# Reading the interface between a nanobody and a WXG100 protein

Let us begin with the surface our nanobody covers: a long helical face on a WXG100 family type VII secretion target from Bacillota, where charged and polar side chains lie beside a hydrophobic patch. Every structure and binding effect here is a prediction, with no measurement behind it.

Here is the target: MAQIQISSEDVMAYSKQVDAYANEIRTVFNEIESRMYYVESIWQSPASKHFMEEFQTLNPAMMSYLDTLARFSTYLHQTANLYQENEQCLMSHE

And here is the starting nanobody: QVQLVESGGGLVQAGGSLRLSCAASRRGFLFDAMAWFRQAPGKEREFVAKIEITRKITTYGDSVKGRFTISRDNAEYLVYLQMDSLKPEDTAVYYCAARVNYSYDVSEEEYDYWGQGTQVTVSS

We number each chain sequentially, without an antibody numbering scheme. In CDR1, the binder's Arg26 forms a salt bridge with target Glu33, Leu30 rests on target Arg26, Phe29, Met62 and Met63, and Asp32 pairs with target Arg26. CDR2 reaches target Asp19, Met63, Leu66 and Ala70, while CDR3 runs along target Lys16, Asp19, Asn23, Arg26 and His77.

Each mutant is built on the best design so far, the current lead, and compared with it. Substitutions always refer to the binder.

## R27S/Y104E

Against the starting design, R27S/Y104E likely ties on binding. In CDR1, Arg27 only grazes target Asn59, and serine is similarly peripheral. In CDR3, Tyr104 packs against and hydrogen-bonds to target His77, whereas glutamate finds no lasting partner. That contact seems dispensable, although the substitutions could offset each other. We keep the starting design.

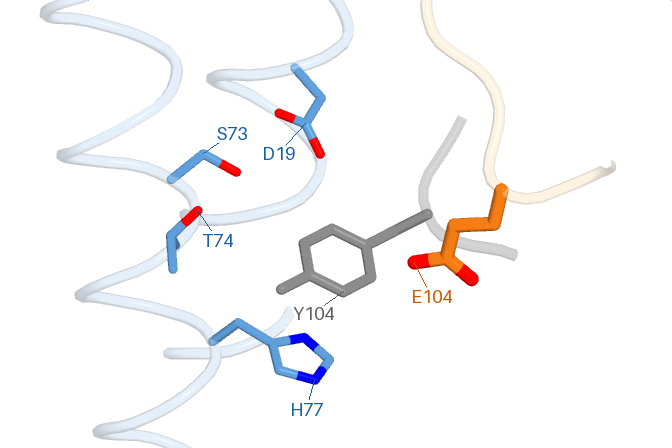
Y104E near target Asp19, Ser73, Thr74 and His77, with the old side chain gray, the new one orange and target residues blue. Throughout, dashed lines are the polar contacts of just the one model drawn; a bond that most other predictions lack is treated as absent in the text.

## F31Y

For F31Y, the computation gives weaker binding. Phe31 in CDR1 brushes target Arg26 and Met63; tyrosine brushes only the arginine. Next door, the binder's Asp32 loses its packing and salt bridge with that arginine, so the added hydroxyl may act by unsettling the loop.

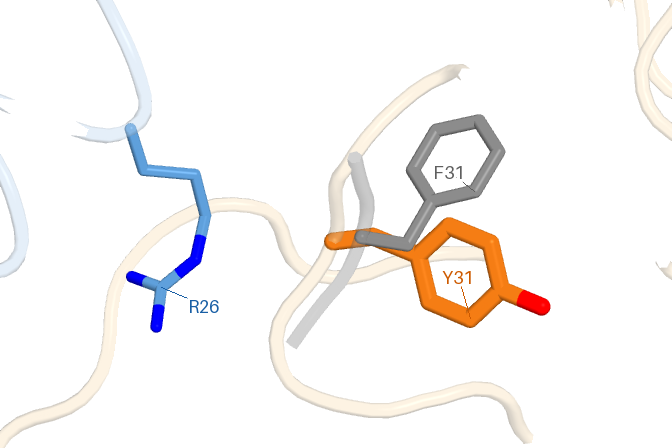
F31Y beside target Arg26.

## R26N/N101L

Computationally, the binder carrying R26N/N101L compares favorably with the current lead. Asn26 gives up the arginine's salt bridge to target Glu33 and hydrogen bond to Ser34, but still packs on Tyr37. Meanwhile, the binder's Arg27 and Phe29 gain backbone hydrogen bonds to target Tyr37 and Glu33, respectively. In CDR3, Leu101 lies against target Asn23, as asparagine did.

Perhaps CDR1 settles more snugly, or leucine makes a better packing partner; we cannot separate the effects. Both substitutions go forward in the new lead.

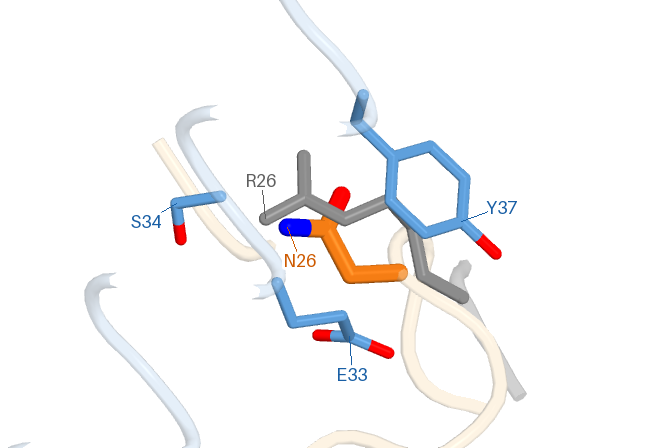
R26N beside target Glu33, Ser34 and Tyr37.

## R27K

As for R27K, predicted binding ends up about where it was. Lysine keeps the positive charge but only skims target Glu33, and the backbone hydrogen bond to target Tyr37 disappears. That bond apparently matters little on its own. Arg27 stays.

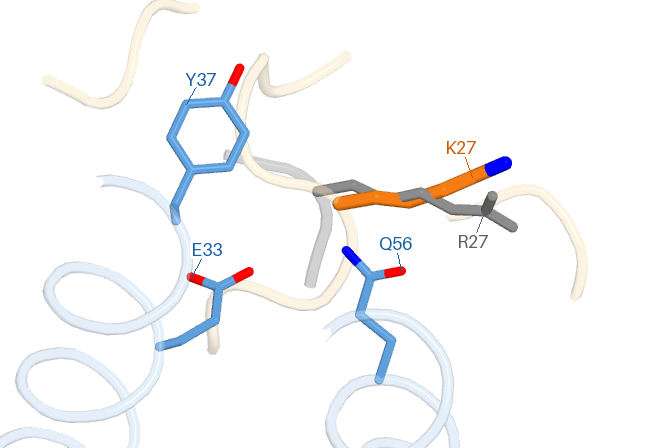
R27K near target Glu33, Tyr37 and Gln56.

## L30D

With L30D in place, the binder is predicted to fall far below the current lead. Leu30 nestles against target Arg26, Phe29 and Met62, with a backbone hydrogen bond to Asn30. The mutant has no reliable placement, so we can only infer that burying a carboxylate in this largely hydrophobic spot is costly, even with an arginine nearby.

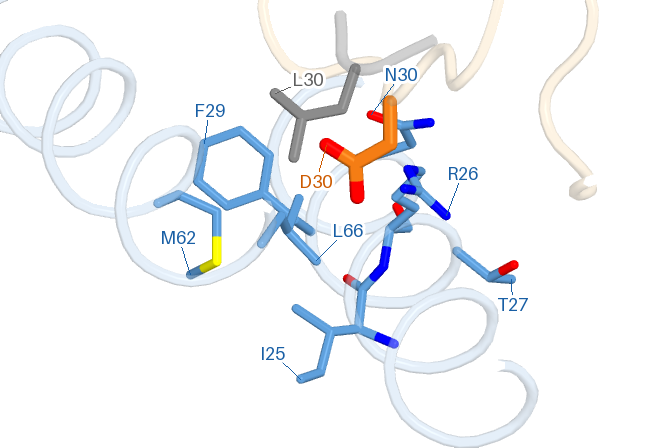
L30D laid onto the earlier design's pose, among target Arg26, Phe29, Asn30 and Met62.

## G28Q/R55I

Against the current lead, G28Q/R55I likely loses by a wide margin. Gly28 in CDR1 makes a backbone hydrogen bond to target Asn59, and Arg55 in CDR2 pairs with target Asp19 while packing on Ala70. The mutant's position is uncertain. Glutamine could strain a turn suited to glycine, and isoleucine cannot form a salt bridge; either might be responsible.

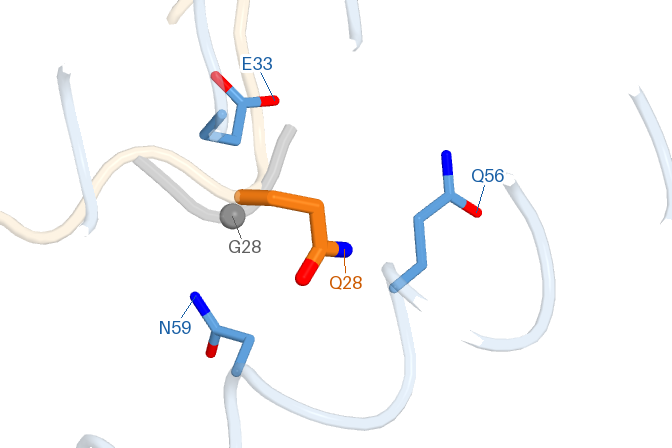
G28Q near target Glu33, Gln56 and Asn59.

## T54W

The computed result for T54W is weaker binding. Thr54 in CDR2 rests on target Leu66, and tryptophan extends this to Met63 and Asp67. However, the binder's framework residue Tyr77 loses contact with target Asn59. The large ring may wedge the partners apart, costing more than its added contact returns.

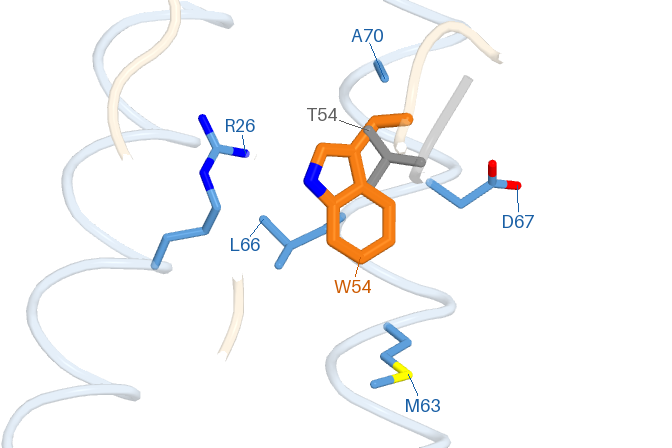
T54W beside target Met63, Leu66 and Asp67.

## Y102F

In the model, the binder carrying Y102F binds comparably to the current lead. Both rings in CDR3 pack on target Asp19, and the backbone hydrogen bond to target Asn23 persists, suggesting that the hydroxyl adds little. The binder's Val100 stops packing on target Arg26, without evident cost. We retain tyrosine.

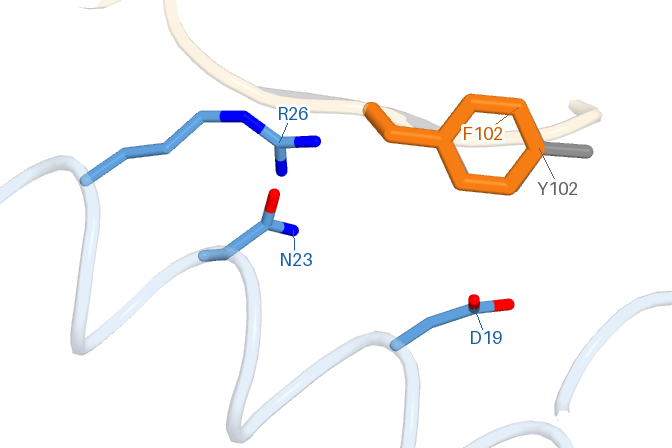
Y102F beside target Asp19, Asn23 and Arg26.

## V100L

As for V100L, the binder is expected to bind much worse. Val100 in CDR3 packs against target Arg26, whereas leucine makes only glancing contact with it and with target Asn30. The binder's Asp32 also loses its packing and salt bridge with that arginine. A longer side chain, branching farther from the backbone, plausibly disrupts this shared site.

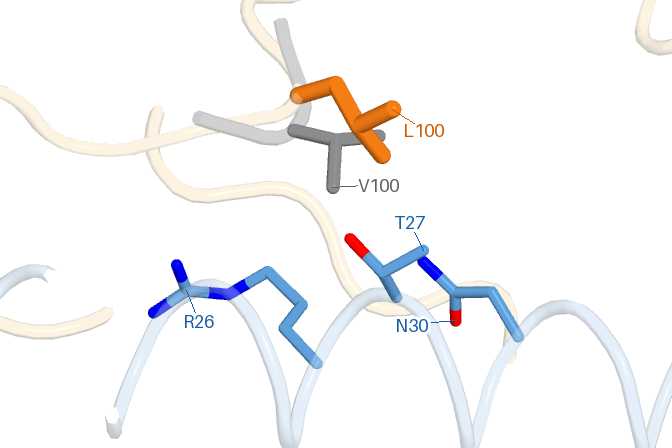
V100L near target Arg26, Thr27 and Asn30.

## T54S

With T54S in place, the modelled binder appears to outbind the current lead. Where threonine packs on target Leu66, serine lies against target Asp67 and hydrogen-bonds to it. Removing a methyl may let the hydroxyl approach the carboxylate. Recalling tryptophan, we infer that this position favors a small polar group over bulk. This mutant becomes the current lead.

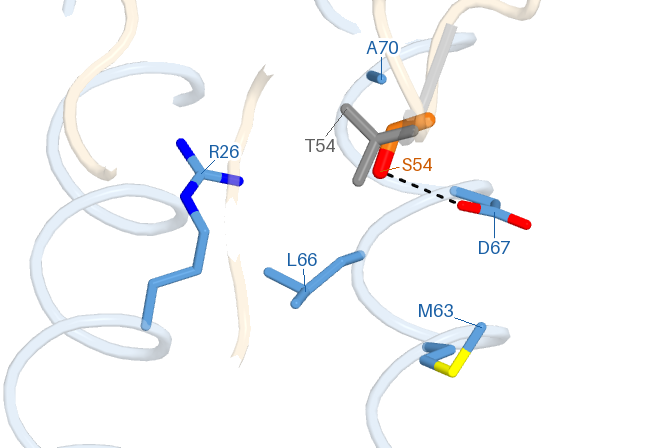
T54S beside target Met63, Leu66 and Asp67.

## L30F

Against this new lead, L30F likely loses on binding. Phenylalanine keeps leucine's contacts with target Arg26, Phe29 and Asn30, and spreads onto Asn59, Met62, Met63 and Leu66. But look at what happens around it: the binder's Gly28 and Val100 lose their backbone hydrogen bonds to target Asn59 and Arg26, respectively, and Asp32 stops packing on that arginine. The ring seems to fit at its neighbors' expense.

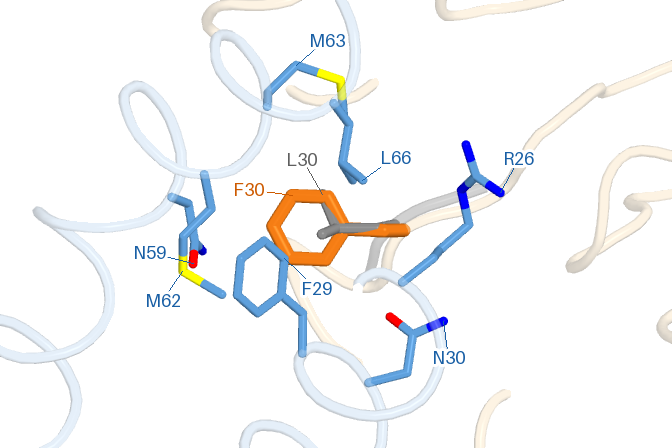
L30F among target Arg26, Phe29, Asn30, Asn59, Met62, Met63 and Leu66.

## L30P

For L30P, we compute far weaker binding, and no trustworthy arrangement of the complex emerges. Proline lacks leucine's reach toward target Arg26 and Phe29. It also restricts the backbone and has no amide hydrogen, which could compromise the hydrogen bond to target Asn30.

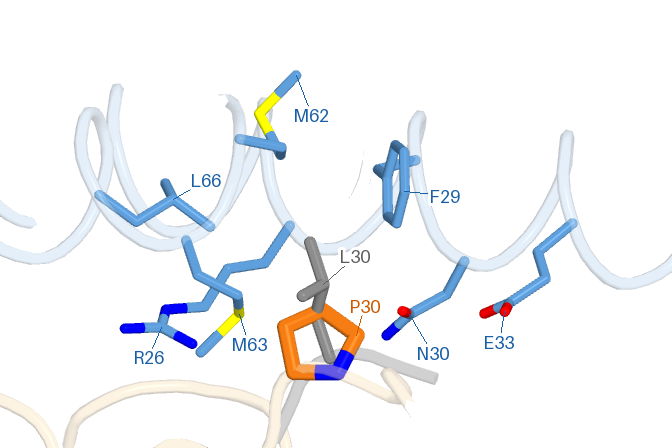
L30P near target Arg26, Phe29, Asn30 and Met62.

## D32F/Y104F

Computationally, the binder carrying D32F/Y104F compares very unfavorably with the current lead, and cannot be placed with confidence. Phe32 removes the charge that pairs with target Arg26. Phe104 removes the hydroxyl from a tyrosine that now packs on target Lys16 and Asp19 and hydrogen-bonds to the latter. Since Y104E is tolerated in the earlier pair, we might suspect position 32, but the background differs and neither substitution is isolated.

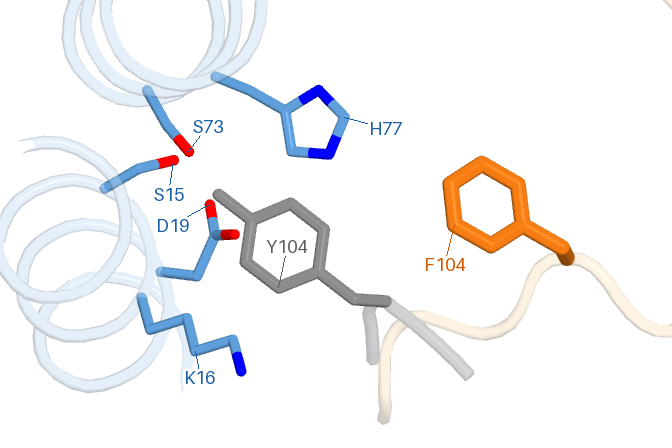
Y104F laid onto the earlier design's pose, near target Lys16, Asp19 and His77.

## V100T

As for V100T, the binder is expected to bind about as well as before. Threonine keeps the backbone hydrogen bond to target Arg26, though both it and the binder's Asp32 cease packing there. Elsewhere, binder Tyr104 leaves target Lys16, binder Asp105 forms a salt bridge with that lysine, and binder Phe29 gains contact with target Glu33. Threonine shares valine's branched shape and leucine does not, so shape may matter more than hydrophobicity. Valine stays.

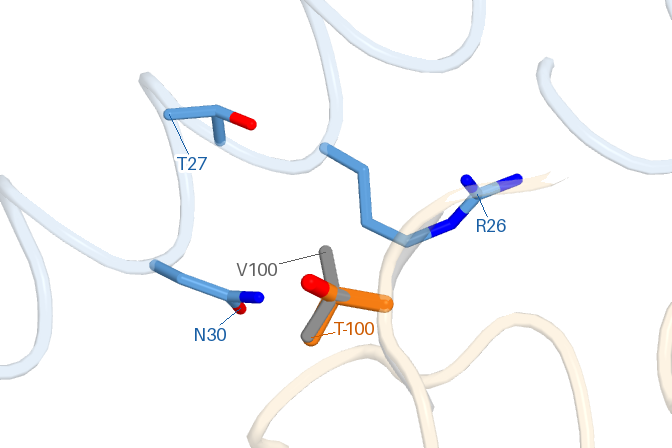
V100T beside target Arg26, Thr27 and Asn30.

## R27L/F31R

With R27L/F31R in place, the binder is predicted to badly underperform the current lead, with no dependable binding mode. Arg27 contributes a backbone hydrogen bond to target Tyr37, and Phe31 lightly touches target Arg26. Position 27 tolerates other changes, so suspicion falls on Arg31, which could repel that arginine or disturb the loop. Leucine may still share the blame.

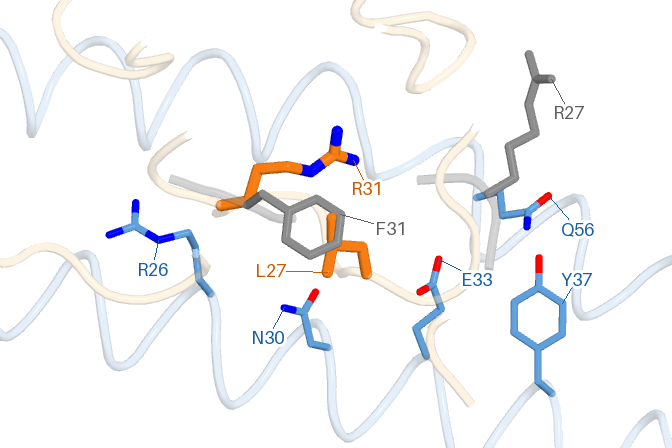
R27L/F31R laid onto the earlier design's pose, near target Arg26, Asn30, Glu33 and Tyr37.

## N26Y/F29L

Against the current lead, N26Y/F29L likely ties. Tyr26 keeps asparagine's contact with target Tyr37 and adds Ser34. Leu29 keeps phenylalanine's contact with target Asn30 and adds Glu33, while the binder's Leu30 reaches target Leu66. This part of CDR1 seems accommodating, but the extra packing brings no predicted gain, and the lead is unchanged.

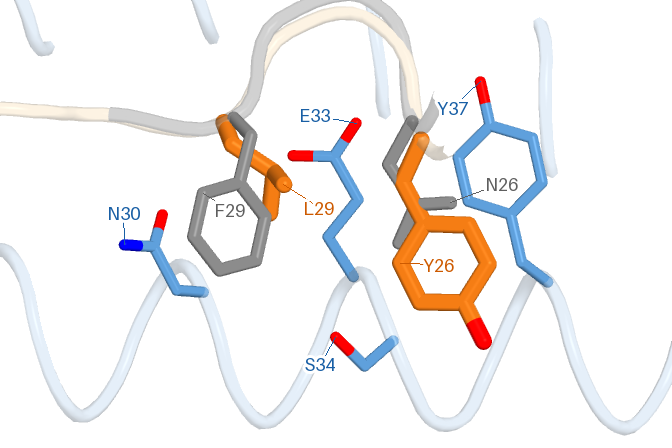
N26Y/F29L beside target Asn30, Glu33, Ser34 and Tyr37.

## R55Y

The calculation for R55Y gives much weaker binding. Tyrosine still packs on target Ala70 and reaches Thr74, but arginine's salt bridge to Asp19 is gone. The binder's Ser54 also lets go of target Asp67, and Gly28 loses its hydrogen bond to target Asn59. Arg55 probably anchors more than its own loop, which would fit the G28Q/R55I result too.

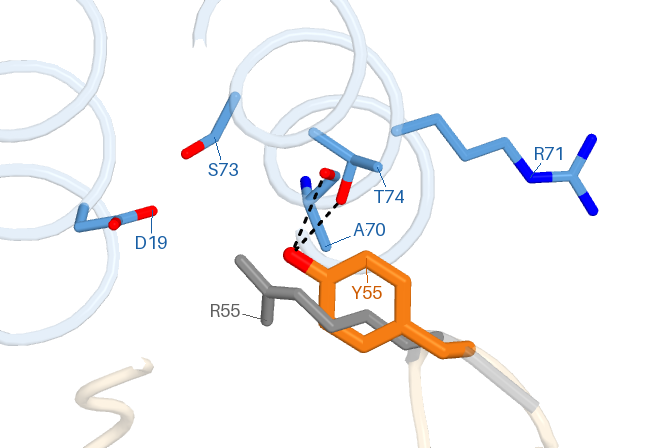
R55Y near target Asp19, Ala70 and Thr74.

## F31I/Y104R

In the model, the binder carrying F31I/Y104R binds far less well than the current lead, and its placement is unresolved. Isoleucine replaces a ring that scarcely meets target Arg26, yet may support CDR1. Arginine replaces the tyrosine lying on target Lys16 and Asp19, where its charge could be repelled by one or attracted by the other. The contacts do not tell us which substitution is at fault.

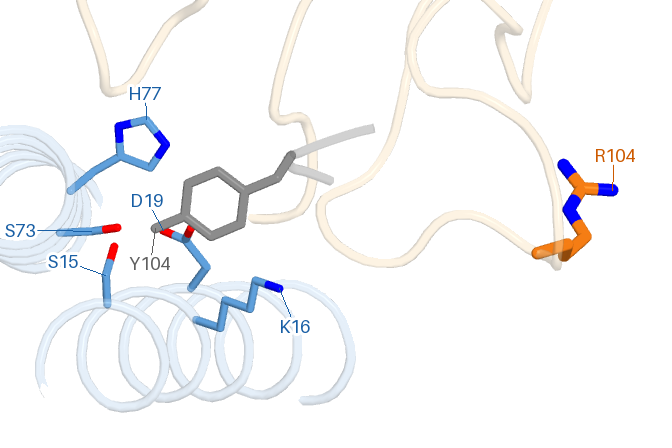
Y104R laid onto the earlier design's pose, near target Lys16, Asp19 and His77.

## The resulting design

The best design overall carries R26N/T54S/N101L. It is predicted to bind far better than the starting nanobody, with moderate confidence in the modelled interface.

Its sequence is: QVQLVESGGGLVQAGGSLRLSCAASNRGFLFDAMAWFRQAPGKEREFVAKIEISRKITTYGDSVKGRFTISRDNAEYLVYLQMDSLKPEDTAVYYCAARVLYSYDVSEEEYDYWGQGTQVTVSS

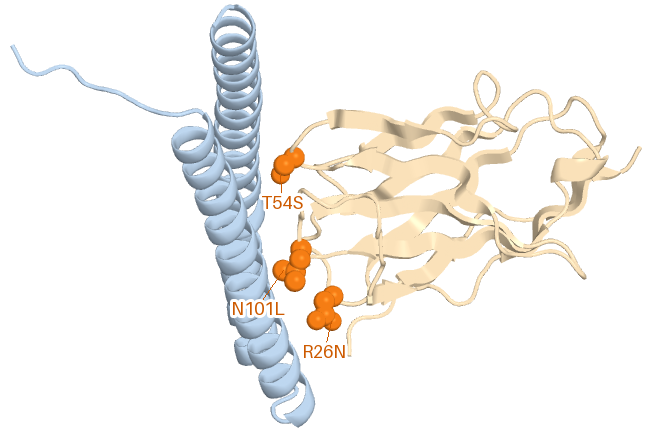
The whole final complex, with the target pale blue, the binder pale orange and the side chains changed by R26N/T54S/N101L as orange spheres.

## What this target wants

The predictions favor a binder fitted closely around target Arg26. That means a medium-sized hydrophobic leucine at binder position 30, an acidic Asp32, and a compact, branched valine or threonine at 100. Phe31 is worth keeping despite its slight contact, since every mutant replacing it is predicted to bind worse.

In CDR2, they favor a small hydrogen-bonding serine at 54 facing target Asp67, which the binder's Lys56 also engages, and a positive Arg55 reaching target Asp19. Asn26 and Leu101 are favored as a pair. Gly28 and the framework's Asn74 and Tyr77 complete the contact around target Asn59 and Met63. Either tyrosine or phenylalanine serves at 102, and binder positions 26, 27, 29 and 104 show some latitude, though certain combinations involving 27 or 104 fare poorly.

What the predictions discourage is aspartate or proline at 30, extra bulk at 30, 54 or 100, and loss of the charge at 55. On this surface, a larger side chain that touches more of the target tends not to help if its neighbors lose their hold.